A tryptophan on a strand of uS11, a protein of the bacterial small ribosomal subunit, lies among the side chains that this nanobody presents in its starting pose. All the structures and binding effects here are computed predictions, and none is measured.

Target: MTDKAQKSKLGKVYISASFNNTLVTVTNDKGDAISWGSSGSVGFKGTRKSTPFAATTAVEKVIKKAKENGVEEVEIYVKGPGPGRDAALRAIRASGVRISQIADVTPMPHNGPRPKKKRRV

Starting nanobody: QWQLVESGGGLVQAGGSLRLSCTASGFTFSKALMGWYRQTAGNEREWVAFISAIGDTEYADSVKGRFTISRDNAKNTVYLQMNSLKPEDTAVYYCAAVVMRNGHVNQYWGQGTPVTVSS

Numbering is sequential along each chain, with no antibody scheme applied. The tryptophan is target Trp36, met by binder Leu33, Tyr37, Phe50 and Val98. CDR1 and CDR2 follow the target from Lys30 to Trp36, CDR3 covers its strand residues Tyr14, Thr25 and Thr27, and acidic binder residues pair with lysines on its helices. Each candidate makes one substitution in the running best, initially the starting nanobody.

V105Y replaces a CDR3 valine that rests on target Tyr14. Predicted binding goes down against the running best. No reliable pose emerges, so a lack of room for the ring is only a guess.

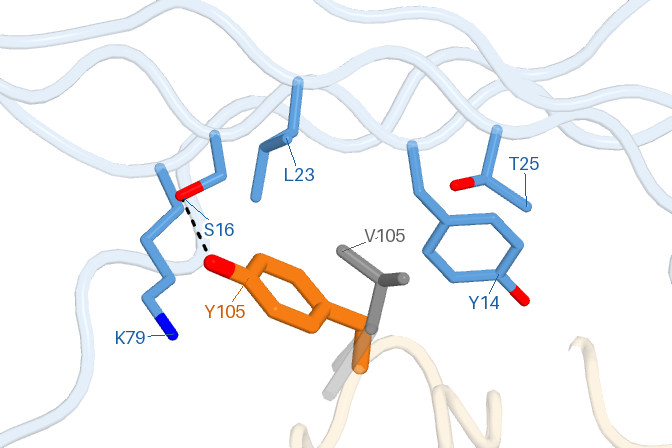
V105Y, with the old side chain gray, the new one orange, and target Tyr14, Ser16, Leu23, Thr25 and Lys79 blue. Only one of the repeated predictions is pictured each time, with dashes for its possible hydrogen bonds; some don't hold up in repeat predictions, and the text doesn't count them.

K31R alters a CDR1 lysine that forms a salt bridge with target Asp32 and hydrogen-bonds to the backbone of target Lys30 and Ala33. The variant is predicted to bind worse and cannot be placed with confidence. The charge is retained, so lysine's shape may matter too.

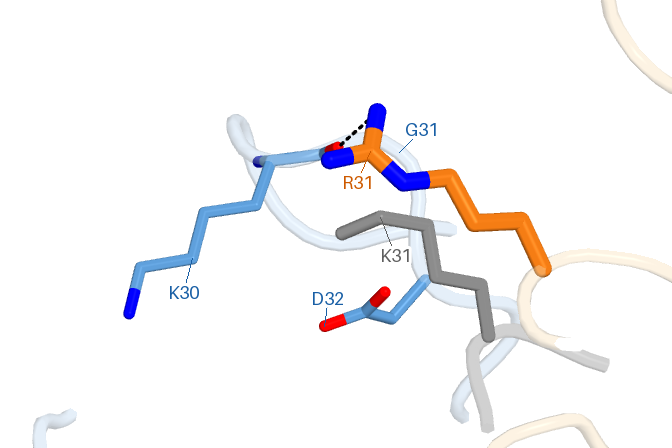
K31R beside target Lys30, Gly31 and Asp32.

S52I changes a CDR2 serine lying against target Ile34. Compared with the running best, it ranks far lower for predicted binding. Its pose is uncertain, but a bulkier side chain could crowd the target strand.

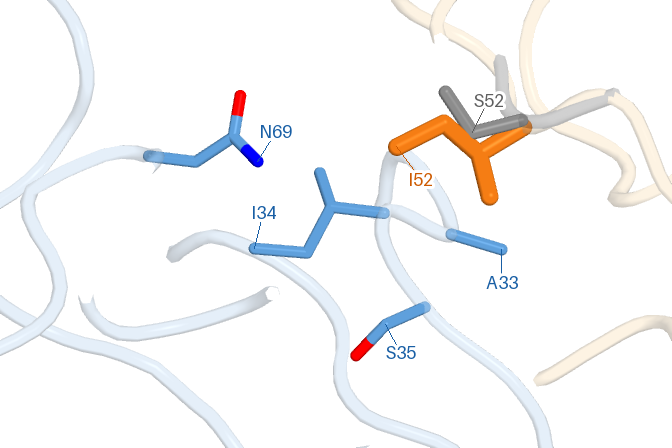
S52I laid onto the earlier pose, with target Ala33, Ile34 and Ser35.

A53D replaces the neighbouring alanine, which contacts target Asp32 and Ala33 and shares a backbone hydrogen bond with the latter. Predicted binding falls sharply, with no dependable pose. Added bulk or repulsion from target Asp32 could be responsible.

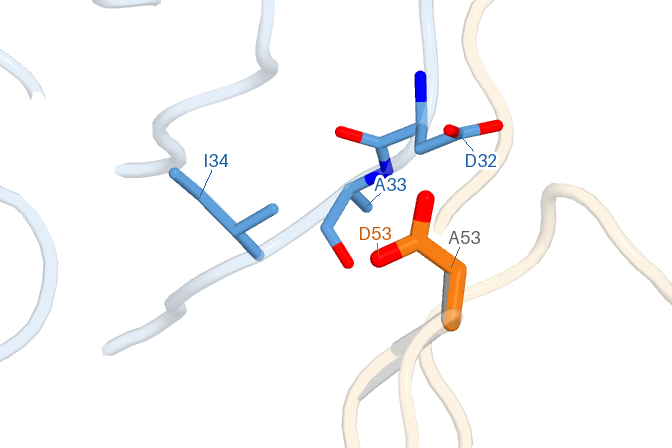
A53D laid onto the earlier pose, with target Asp32, Ala33 and Ile34.

A53V gives that same alanine, against the target loop, an uncharged branched side chain. This variant is predicted to bind far worse, and its placement is unresolved. Charge alone therefore seems unlikely to explain the position's sensitivity.

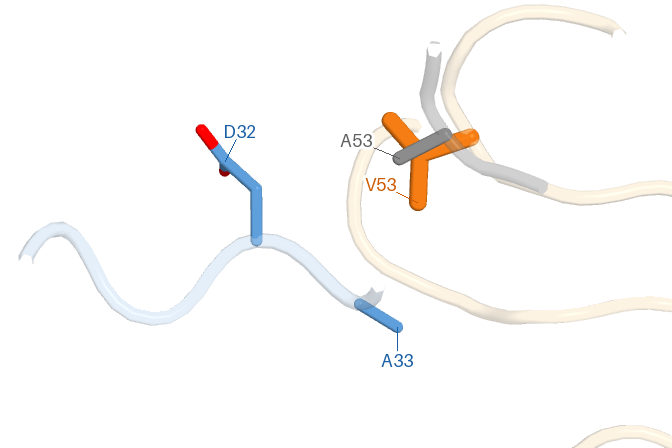
A53V beside target Asp32 and Ala33.

V105N puts an amide in place of the binder valine on target Tyr14. It ranks higher for predicted binding and becomes the running best. The asparagine keeps that contact and hydrogen-bonds to the Tyr14 backbone and to target Thr25. A compact polar group apparently satisfies partners that valine cannot, in a space that may exclude tyrosine.

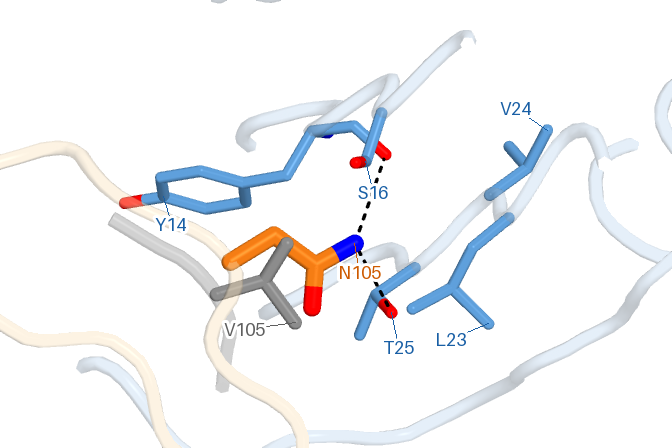
V105N among target Tyr14, Ser16, Leu23 and Thr25.

A53I, made with Asn105 now in the binder, enlarges the alanine that meets target Asp32 and Ala33. Modelled binding drops steeply. There is no trustworthy pose, though bulk might hold the paired backbones apart.

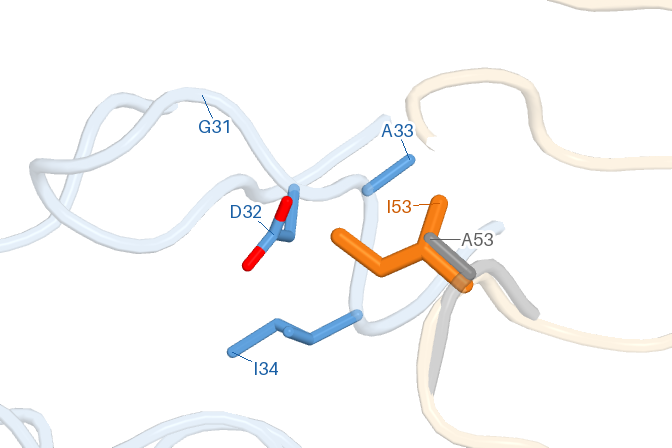
A53I laid onto the earlier pose, with target Gly31 through Ile34.

I54Q replaces a CDR2 isoleucine that leans on target Ile34. The variant is expected to bind far worse. No pose is convincing, but a polar amide would plausibly be a poor partner for that hydrocarbon side chain.

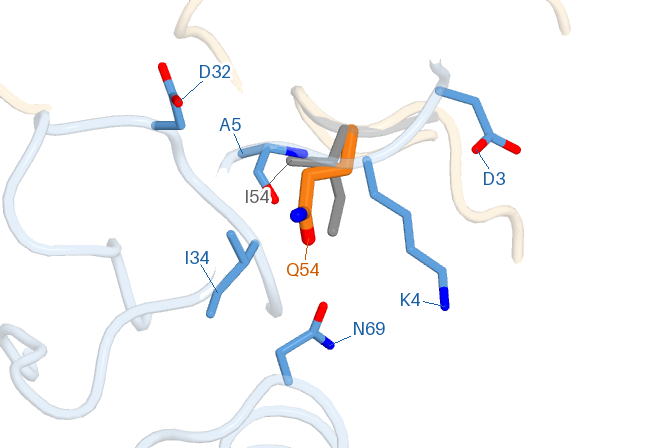
I54Q laid onto the earlier pose, near target Asp32, Ile34 and Asn69.

A53H puts a ring where the binder alanine pairs with the backbone of target Ala33. It ranks far below the running best for predicted binding and has no settled pose. Acidic, aliphatic and aromatic replacements fare alike, which points to a size limit.

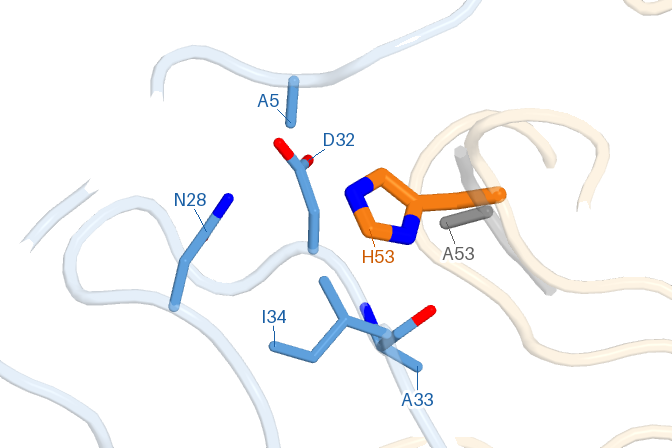
A53H laid onto the earlier pose, near target Asp32, Ala33 and Ile34.

H104V exchanges a CDR3 histidine that touches target Val105 and Pro107. Predicted binding rises greatly, and the substitution is carried forward. The valine lies against target Lys79 instead, binder Asn105 gains hydrogen bonds to target Ser16 and the Leu23 backbone, and binder Lys31 meets target Gly31. The smaller residue may let CDR3 settle more closely on the strands.

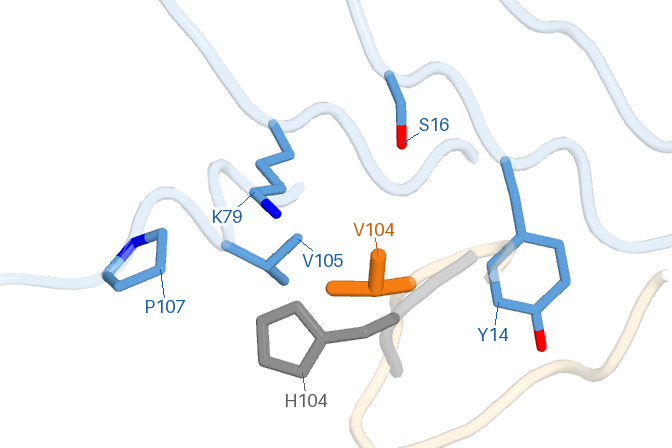
H104V with target Tyr14, Ser16, Lys79, Val105 and Pro107.

K31E reverses the charge of the binder lysine paired with target Asp32. The variant is predicted to bind worse. Glutamate keeps the backbone bond to target Ala33 but loses the salt bridge and the bond to target Lys30. Its negative charge now sits near Asp32, probably adding repulsion.

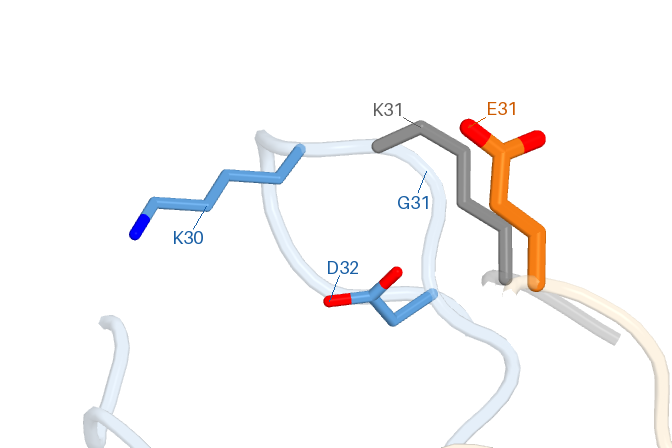
K31E beside target Lys30, Gly31 and Asp32.

V98I lengthens a CDR3 valine that sits on target Thr25 and Trp36. It ranks above the running best for computed binding and is kept. Isoleucine holds those contacts and also reaches target Leu23. The fuller hydrophobic packing seems to outweigh binder Leu33 leaving target Ser35 and binder Tyr37 leaving Trp36.

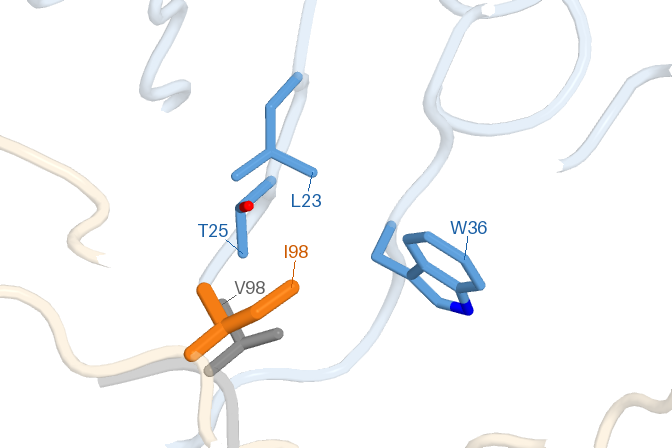
V98I with target Leu23, Thr25 and Trp36.

A32Y enlarges a CDR1 alanine that only grazes target Ala33. Predicted binding goes down. The tyrosine makes no more contact than alanine did, and binder Asn105 actually gains backbone hydrogen bonding with target Ser16, so the contacts do not explain the loss.

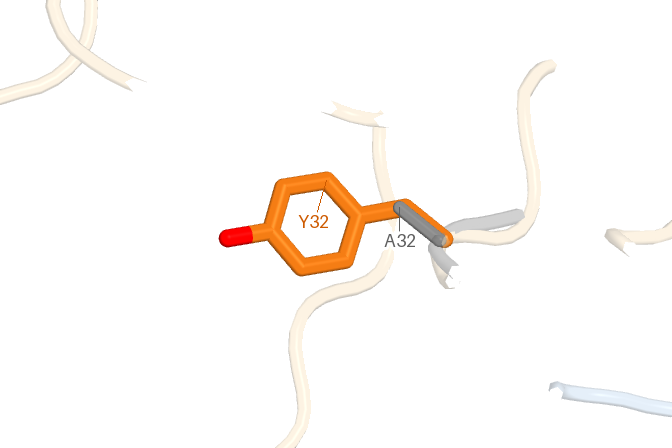
A32Y, with no target residue near enough to draw.

S52F puts an aromatic ring in place of the binder serine beside target Ile34. The variant is predicted to bind far worse. Phenylalanine spreads across target Ala33 through Trp36, but binder Lys31, Ala53 and Asn105 lose packing against target Gly31, Ala33 and Thr25, respectively. As with isoleucine, bulk here probably disturbs the surrounding fit.

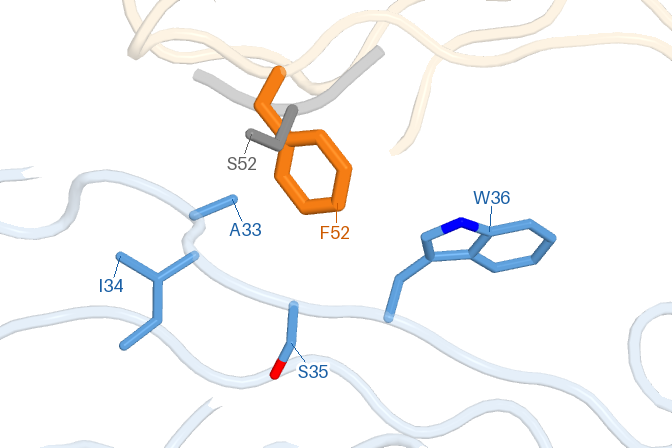
S52F with target Ala33, Ile34, Ser35 and Trp36.

L33T shortens a CDR1 leucine that spans target Ala33 and Trp36. It ranks far lower than the running best for predicted binding. The pose is unreliable, but threonine may be too short and polar to cover the tryptophan.

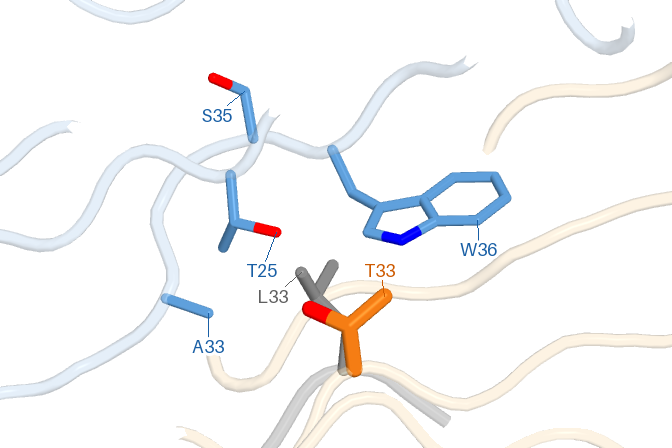
L33T with target Thr25, Ala33, Ser35 and Trp36.

L33W sets a large ring where that leucine meets target Ala33 and Trp36. Computed binding is far down, again without a credible pose. Since smaller and larger residues both lose, leucine's particular shape probably suits this spot.

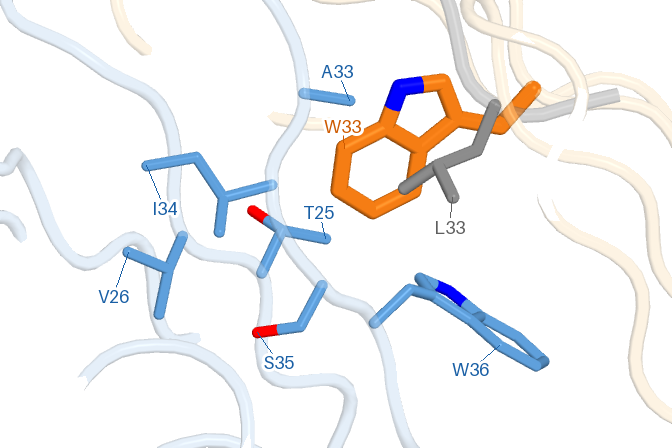
L33W near target Thr25 and Ala33 through Trp36.

M100I replaces a CDR3 methionine stretched across target Tyr14, Thr25, Thr27 and Ala33. The variant is expected to bind worse. Isoleucine no longer reaches Ala33, and among other shifts binder Asp56 trades its salt bridge with target Lys65 for a hydrogen bond to target Asn69. Methionine's longer, flexible chain seems better able to span this surface.

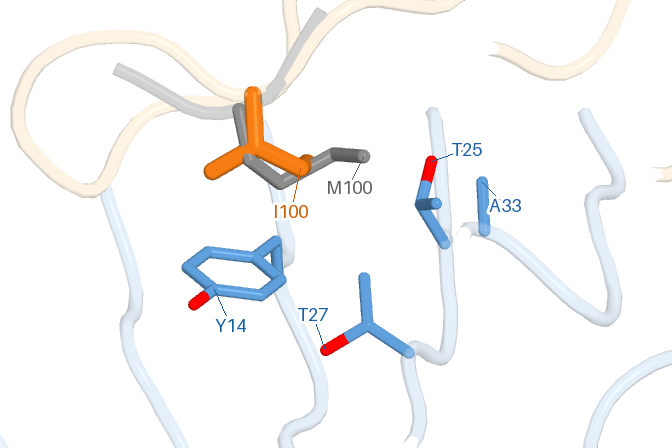
M100I with target Tyr14, Thr25, Thr27 and Ala33.

G103V adds a side chain to a CDR3 glycine that brushes target Tyr14, Tyr77 and Val105. It ranks about level for predicted binding, so the running best stands. The valine settles against target Tyr77 and Val105, but that extra contact brings no evident benefit.

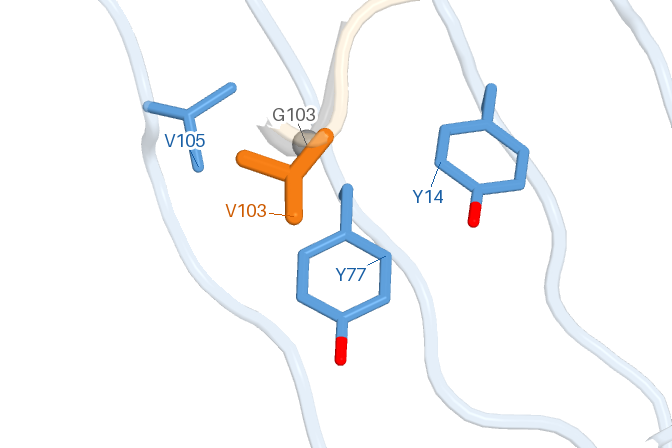
G103V with target Tyr14, Tyr77 and Val105.

The best design overall carries V98I, H104V and V105N. It ranks far above the start for predicted binding, and its interface is modelled with confidence.

Final nanobody: QWQLVESGGGLVQAGGSLRLSCTASGFTFSKALMGWYRQTAGNEREWVAFISAIGDTEYADSVKGRFTISRDNAKNTVYLQMNSLKPEDTAVYYCAAIVMRNGVNNQYWGQGTPVTVSS

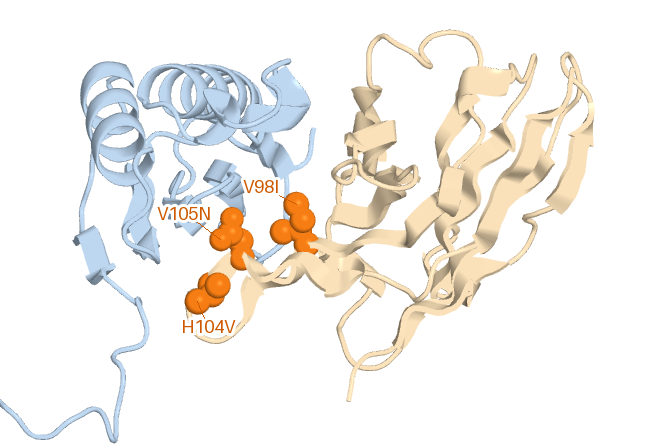
The final complex, with the target pale blue, the binder pale orange, and the V98I, H104V and V105N side chains as orange spheres.

The predictions favor a binder that covers target Trp36 with well-fitted hydrophobic side chains: Leu33, Trp47, Phe50 and Ile98, the last also reaching target Leu23. In CDR3 they favor a flexible Met100, valine over histidine at 104, and a compact Asn105 that hydrogen-bonds to the strands around target Tyr14, Ser16 and Thr25. Along the target stretch from Lys30 to Ile34, they prefer binder Lys31, small residues at 52 and 53, and a hydrophobic Ile54. Binder Glu44, Asp56 and Glu58 pair with target Lys49, Lys65 and Lys61, though no candidate tests their contribution.

The binder changes to avoid, on these predictions, are above all bulk at 52 or 53, a polar amide at 54, and a smaller or larger replacement for Leu33. Arginine or glutamate at 31, tyrosine at 32 or 105, and isoleucine at 100 carry lesser but clear predicted costs.